# Substitutions in a minibinder for the copine-1 C2 domain

The target is a C2 domain of rat copine-1, a calcium-dependent phospholipid-binding protein. Its site consists of strands that pair with a long binder strand, together with loops and a short helix that face the binder's helices.

Target sequence: MAHCVTLVQLSVSCDHLIDKDIGSKSDPLCVLLQDVGGAWAELCRTERVRNCSSPAFSKTLQIEYYFETVQKLRFGIYDIDNKTPELGDDDFLGGAECSLGQIVSSQTLTLPL

Starting binder, 68 residues: QPPSITLKAIFAQPDEAVLRIFKEEGWEAVKKLFRRSILLQNPGVSKRNLERFLKRYRKFLEEEVAAQ

Structure prediction before any mutation:
């Protein structure tokens, strides 16, 4: 069975992220996960953007698009404190789920967090 | 103002098999393959979004051929 594969780069931005403290903004980072066999597996992450409630991440997230397959994705936004790469539930700012097909079939896809 | 995420996809590198079909058989051959597969995989896709995707992908392939 022939598989058509296109390499896709995803540009990620957010608006109006929640500030954790009065007088300071979050240091957001976006994590991309894919549903693999019923479990979420992390594929990659953006860089962290310091003190910003509306980040536009410079690092694109690469993923192979198999248009014959429904690729379920989850984007998680986390407020990162510099000490470890581990992500805690307390650092979570919001998430969204969609298929890769939805992203590639739209010019721009905006989802609530 | 509710928080939101905005996502944009950029095609970077086509499958060599798809590019070959485009060069040897033309866009209509590629279009038939993609339309059938996309509708099977994304039954909720609107007709407008499907045609928009096909336009974008055609332009991507034309640019890849021109760059060779």
């Amino acid at each position: 069975m022939a598989h058509c594969v296109t390499l896709v780069q995803l540009s990620v931005s957010c608006d109006h992220l929640i500030d954790k403290d009065i007088g300071s903004k979050s240091d957001p980072l976006c994590v991309l996960l894919q549903d693999v066999g019923g479990a979420w597996a992390e594929l990659c992450r953006t860089e962290r953007v310091r003190n910003c409630s509306s980040p536009a991440f410079s690092k694109t997230l690469q993923i192979e698009y198999y248009f014959e397959t429904v690729q379920k994705l989850r984007f998680g936004i986390y407020d990162i404190d510099n000490k470890t790469p581990e992500l805690g539930d307390d650092d979570f700012l919001g998430g969204a789920e969609c298929s890769l097909g939805q992203i590639v079939s739209s010019q721009t896809l905006t989802l609530p967090l | 103002q509710p928080p939101s995420i905005t996502l944009k996809a950029i095609f970077a590198q086509p499958d060599e098999a798809v590019l070959r079909i485009f060069k040897e058989e033309g866009w209509e051959a590629v279009k038939k393959l993609f339309r059938r597969s996309i509708l099977l995989q994304n039954p909720g896709v609107s007709k407008r979004n499907l045609e928009r995707f096909l336009k974008r992908y055609r332009k991507f392939l034309e640019e890849e051929v021109a760059a060779q």

All structures and binding effects here are computed, not measured. Each candidate changes the best design so far and is compared with it.

## Lysine in place of Gln13

Binder strand residue Gln13 pairs backbones with target Leu7 and rests against it. What does lysine do here?

Prediction: Predicted binding is much stronger, and Lys13 is kept. The pairing persists, a backbone hydrogen bond to target Thr6 appears, and binder Phe34 and Ser37 meet target Tyr65. The benefit may come from better seating, since no salt bridge appears.

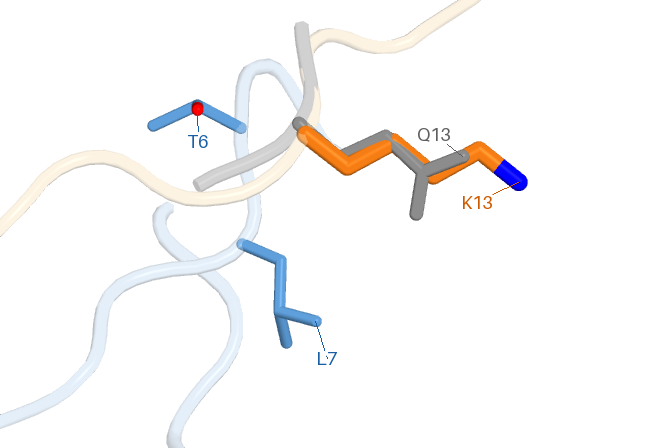
Lysine (orange) in place of Gln13 (gray), with target Thr6 and Leu7 in blue. Dashes in these pictures mark polar contacts in a single prediction; a bond that most other predictions lack is treated as absent in the text.

## Threonine in place of Phe60

Phe60, in the binder's third helix, only grazes target Thr6. How does threonine compare?

Prediction: There is a large predicted loss. Thr60 has no lasting target contact, and binder Lys13 loses its backbone hydrogen bonds. The ring may support the binder's own fold.

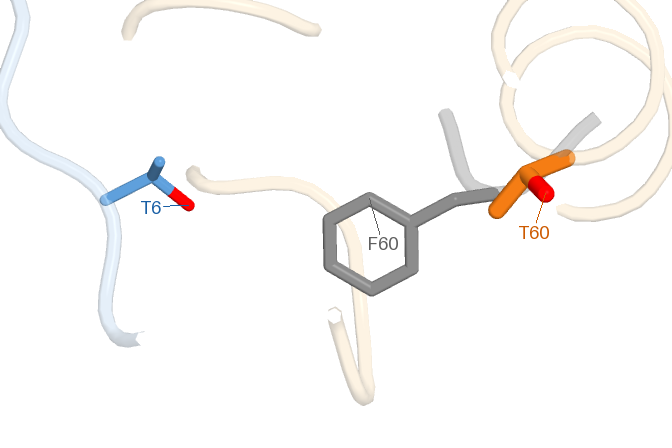
Threonine in place of Phe60, with target Thr6.

## Phenylalanine in place of Leu40

Leu40, in the binder's second helix, lies against target Glu68 and Val70. What happens with phenylalanine?

Prediction: Predicted affinity decreases. Phe40 does not settle on the target, and binder Phe34 and Ser37 lose interactions with target Tyr65. The ring probably fits this loop poorly.

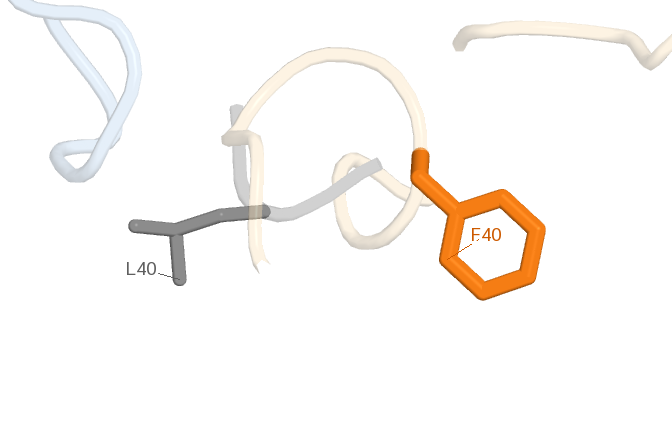
Phenylalanine in place of Leu40, with the old binder overlaid on the new pose.

## Glutamine in place of Lys8

Binder strand residue Lys8 pairs backbones with target Ser11. Does glutamine change anything?

Prediction: Predicted binding is weaker. The pairing remains, and the contacts do not explain the result.

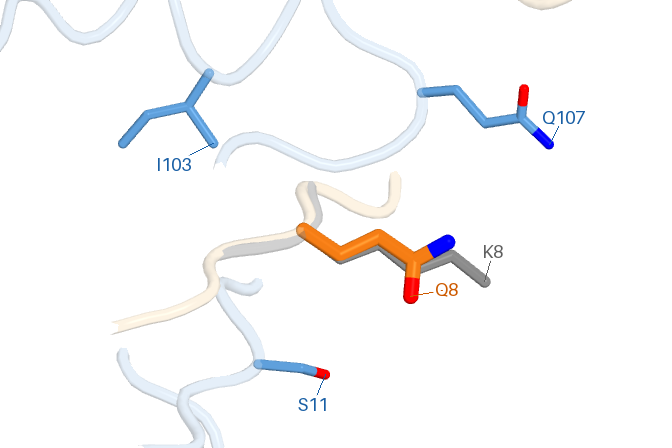
Glutamine in place of Lys8, with target Ser11, Ile103 and Gln107.

## Aspartate in place of Ser37

Ser37, in the binder's second helix, nestles against target Tyr65 and Phe67, hydrogen-bonding to the tyrosine and the Phe67 backbone. How does aspartate fare?

Prediction: Predicted affinity decreases sharply. Asp37 holds no stable contact, and binder Phe34 and Ile38 leave target Tyr65. A larger, charged group is probably hard to bury here.

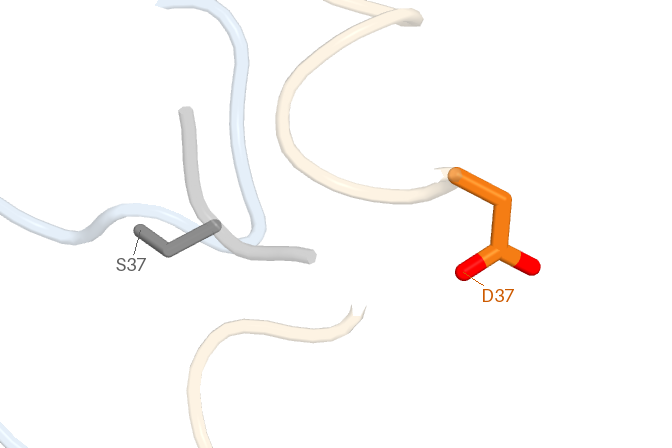
Aspartate in place of Ser37, with the old binder overlaid on the new pose.

## Leucine in place of Ile38

Ile38, on the same binder helix, touches target Tyr65 and Ser105. What does its isomer leucine do?

Prediction: This substitution brings a large predicted loss. Leu38 meets target Phe67 instead, while binder Phe34 and Ser37 lose target Tyr65. The different branching seems to shift how the helix sits.

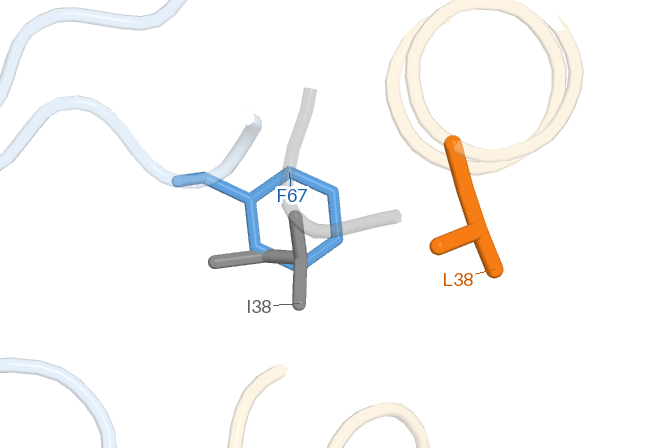
Leucine in place of Ile38 near target Phe67, with the old binder overlaid on the new pose.

## Arginine in place of Ile10

Binder strand residue Ile10 pairs backbones with target Gln9. What if it becomes arginine?

Prediction: Predicted binding is weaker, although Arg10 keeps the pairing and adds a hydrogen bond to Gln9. Binder Lys13 loses its bond to target Thr6. Isoleucine's beta-branched side chain may hold the strand in shape better.

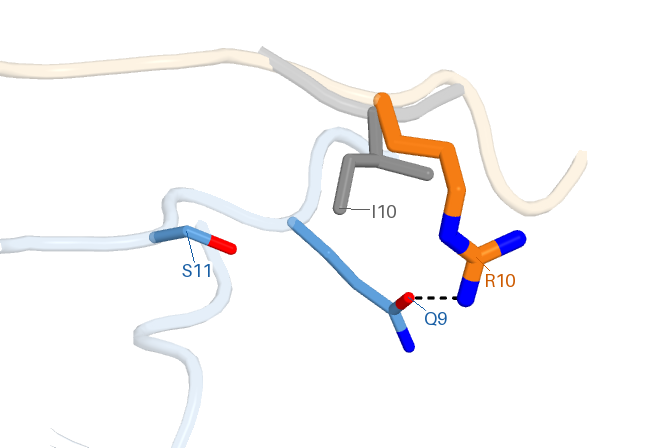
Arginine in place of Ile10, with target Gln9 and Ser11.

## Alanine in place of Ile10

What about alanine at binder Ile10, the same backbone partner of target Gln9?

Prediction: The predicted loss is large, though the pairing again survives. Alanine favors strands less than arginine and much less than isoleucine, which could explain both results.

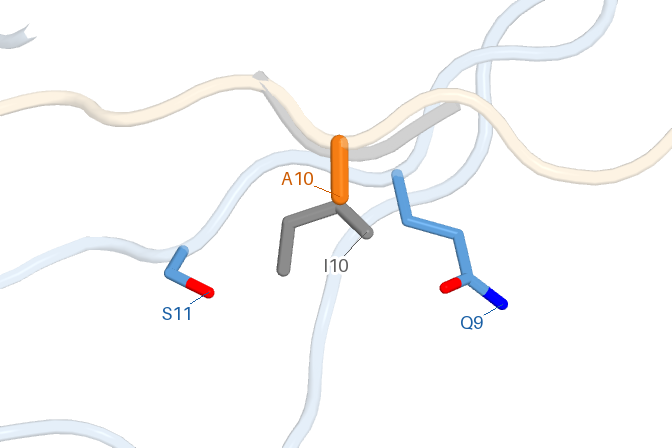
Alanine in place of Ile10, with target Gln9 and Ser11.

## Alanine in place of Gln41

Gln41, in the binder's second helix, touches target Tyr65, Thr69, Val70 and Gly101 and hydrogen-bonds to nearby target backbone. What follows from shortening it to alanine?

Prediction: Predicted binding is much weaker. Ala41 touches only target Glu68, and binder Phe34 and Ser37 lose target Tyr65. The longer side chain probably anchors the helix.

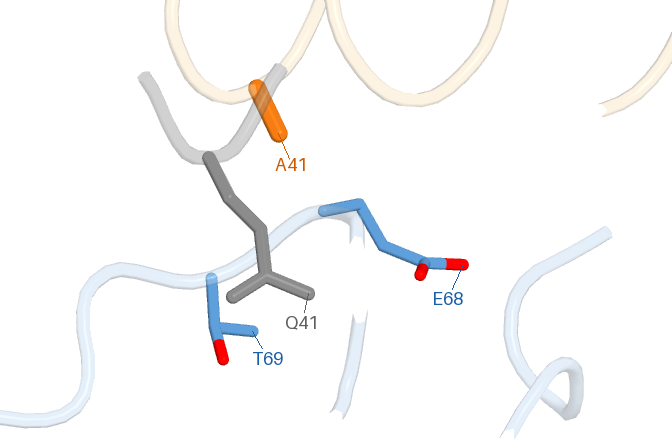
Alanine in place of Gln41 near target Glu68 and Thr69, with the old binder overlaid on the new pose.

## Serine in place of Asp15

Binder loop residue Asp15 touches target Cys4 and Val5, pairing backbones with the latter. How does serine compare?

Prediction: Predicted affinity increases, and Ser15 is carried forward. It keeps the pairing and adds hydrogen bonds to the backbone of target His3 and Val5. Its small hydroxyl likely suits this exposed backbone better than a carboxylate.

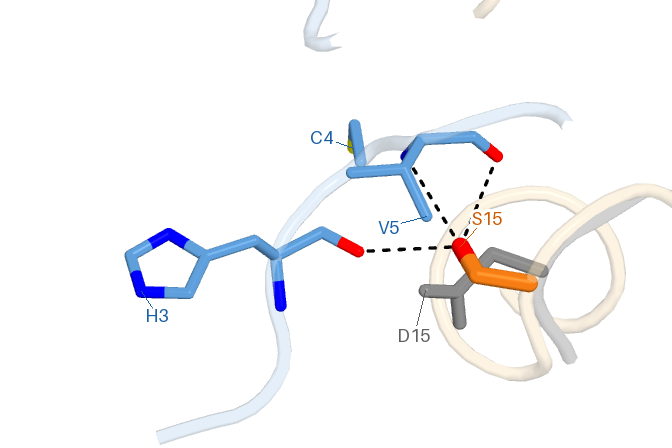
Serine in place of Asp15, with target His3, Cys4 and Val5.

## Histidine in place of Pro3

Pro3, just before the binder strand, rests on target Leu113 and shares a backbone hydrogen bond with it. What does histidine do?

Prediction: Predicted binding is about the same, so Pro3 stays. His3 retains the bond and leans on target His16 instead, apparently an even trade.

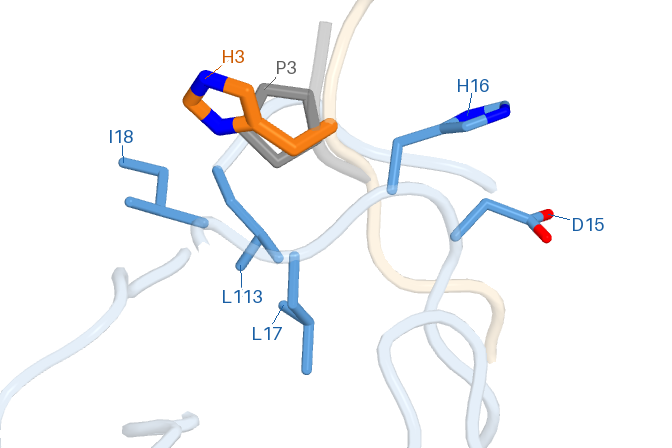
Histidine in place of Pro3, with target residues including His16 and Leu113.

## Alanine in place of Gln41, with Ser15 present

Binder Gln41 still spans target Tyr65, Thr69, Val70 and Gly101, now also hydrogen-bonding to Tyr65. How does alanine fare in this setting?

Prediction: There is again a predicted loss. Ala41 keeps only a backbone hydrogen bond to target Ser99, presumably being too short to fill the space.

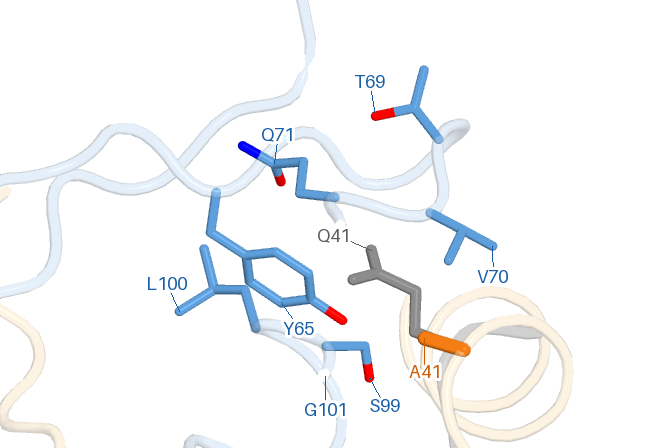
Alanine in place of Gln41, with target residues including Tyr65, Thr69, Ser99 and Gly101.

## Tyrosine in place of Pro3

What happens when binder Pro3, lying against target Leu113, becomes tyrosine?

Prediction: Predicted affinity hardly moves, and Pro3 remains. Tyr3 keeps the Leu113 contacts and reaches target His16 and Ile18, while binder Gln1 loses His16. Extra packing at this edge seems to count for little.

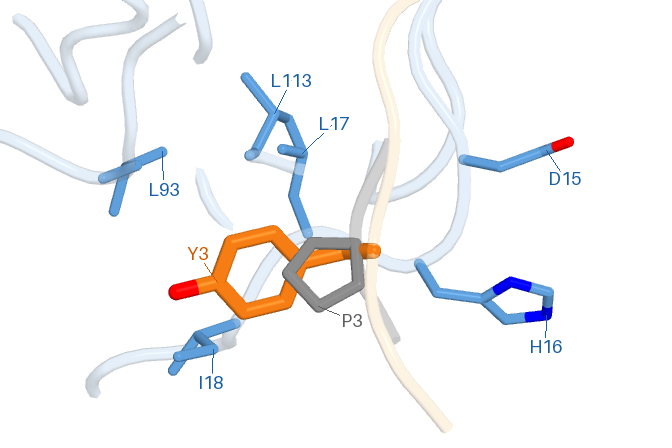
Tyrosine in place of Pro3, with target residues including His16, Ile18 and Leu113.

## Alanine in place of Phe53

Phe53, in the binder's third helix, lies across target Ser105, Ser106 and Gln107. What is the effect of alanine?

Prediction: This candidate gives a predicted gain and becomes the best design so far. Ala53 touches only Ser105, but binder Phe34 and Ile38 now reach target Val104, and binder Arg56 bonds to its backbone. Removing a bulky ring from this polar patch may let the helices settle closer.

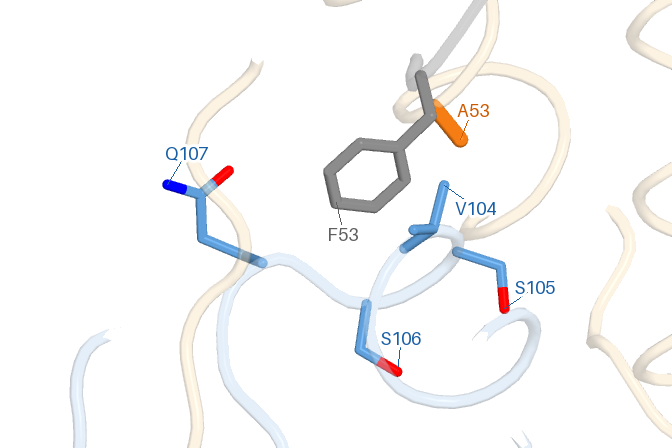
Alanine in place of Phe53, with target Val104, Ser105, Ser106 and Gln107.

## Methionine in place of Gln41

Binder Gln41 both packs and hydrogen-bonds around target Tyr65, Thr69 and Gly101. How does methionine compare?

Prediction: Predicted binding is essentially unchanged, so Gln41 stays. Met41 lacks the side-chain hydrogen bonds but still touches Tyr65 and Gly101. Taken with the alanine results, this suggests that filling the space matters more than polarity.

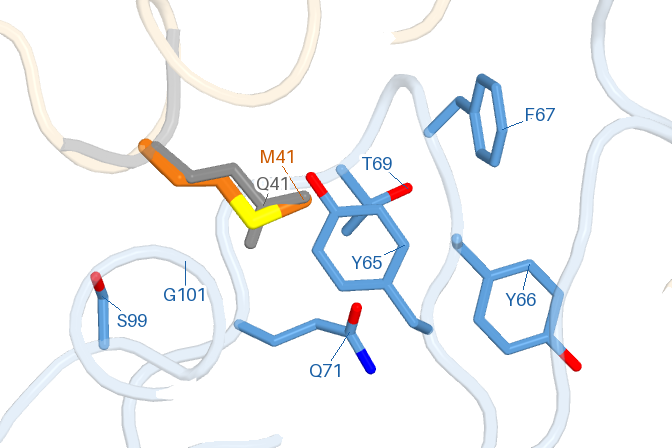
Methionine in place of Gln41, with target residues including Tyr65, Ser99 and Gly101.

## Aspartate in place of Pro3

Does aspartate at binder Pro3, beside target Leu113, make a difference?

Prediction: There is no clear predicted gain or loss, and Pro3 is retained. Asp3 makes the same contacts. Every variant tried here keeps the backbone bond, which may be what matters.

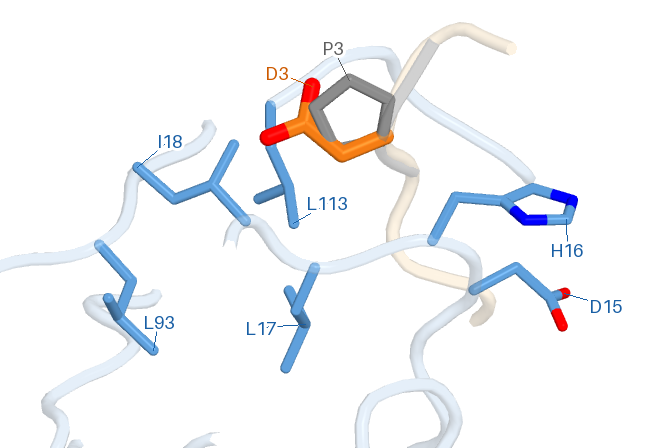
Aspartate in place of Pro3, with target residues including His16 and Leu113.

## Valine in place of Leu7

Binder strand residue Leu7 sits among target Val12, Phe75 and Ile103 and pairs backbones with Leu109. What does valine do?

Prediction: Predicted affinity holds roughly level, and Leu7 stays. Val7 trades target Val12 for Leu10 and keeps the rest, so this hydrophobic patch appears to accept either side chain.

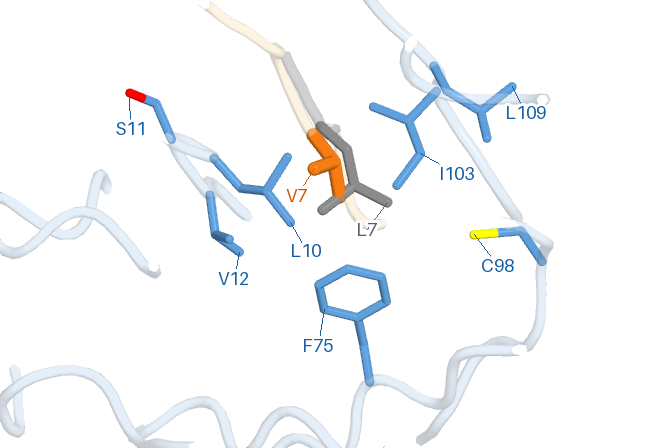
Valine in place of Leu7, with target residues including Leu10, Val12, Phe75 and Ile103.

## Phenylalanine in place of Gln1

Gln1, at the binder's tip, touches target His16. What if it becomes phenylalanine?

Prediction: Predicted binding is little changed, so Gln1 remains. Phe1 touches the same histidine, probably too peripheral a contact to matter much.

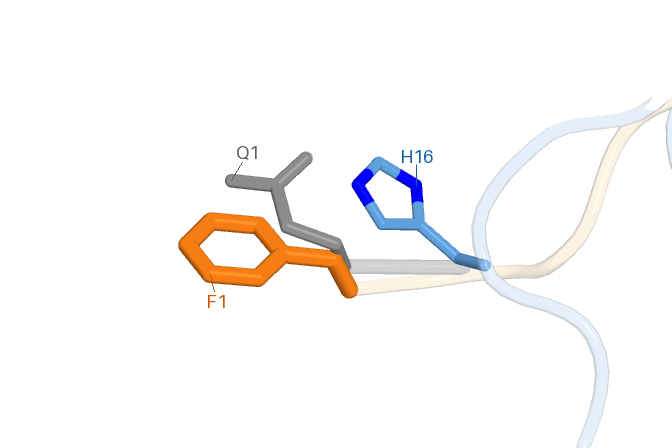
Phenylalanine in place of Gln1, with target His16.

## Lys13, Ser15 and Ala53 together

The best design overall has lysine in place of Gln13, serine in place of Asp15 and alanine in place of Phe53. Its predicted binding is much stronger than that of the start.

Final sequence: QPPSITLKAIFAKPSEAVLRIFKEEGWEAVKKLFRRSILLQNPGVSKRNLERALKRYRKFLEEEVAAQ

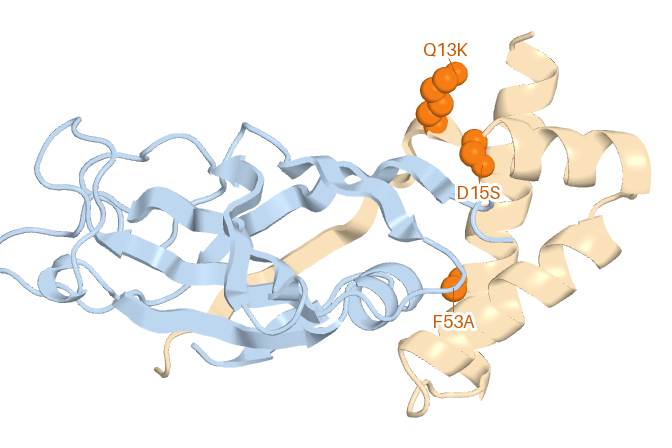
The final complex, with the target pale blue, the binder pale orange and the side chains of Lys13, Ser15 and Ala53 as orange spheres.

## What does this target want from a binder?

The predictions favor a long binder strand that pairs with target backbone on both sides, with hydrophobic Ile5 and leucine or valine at position 7 against target Phe75. They prefer lysine at binder positions 8 and 13, strand-forming isoleucine at 10, and a small hydroxyl at 15.

Around target Tyr65 and the adjoining loop, they favor a closely fitted binder helix: small, neutral Ser37, aliphatic Ile38 and Leu40, and a long side chain, glutamine or methionine, at 41. In the third helix, they favor a small residue at 53 and phenylalanine at 60. Binder positions 1 and 3 tolerate the substitutions tried.

The predictions argue against aspartate at binder position 37, altered branching at 38, bulky rings at 40 or 53, and trimming the side chains at 10, 41 or 60.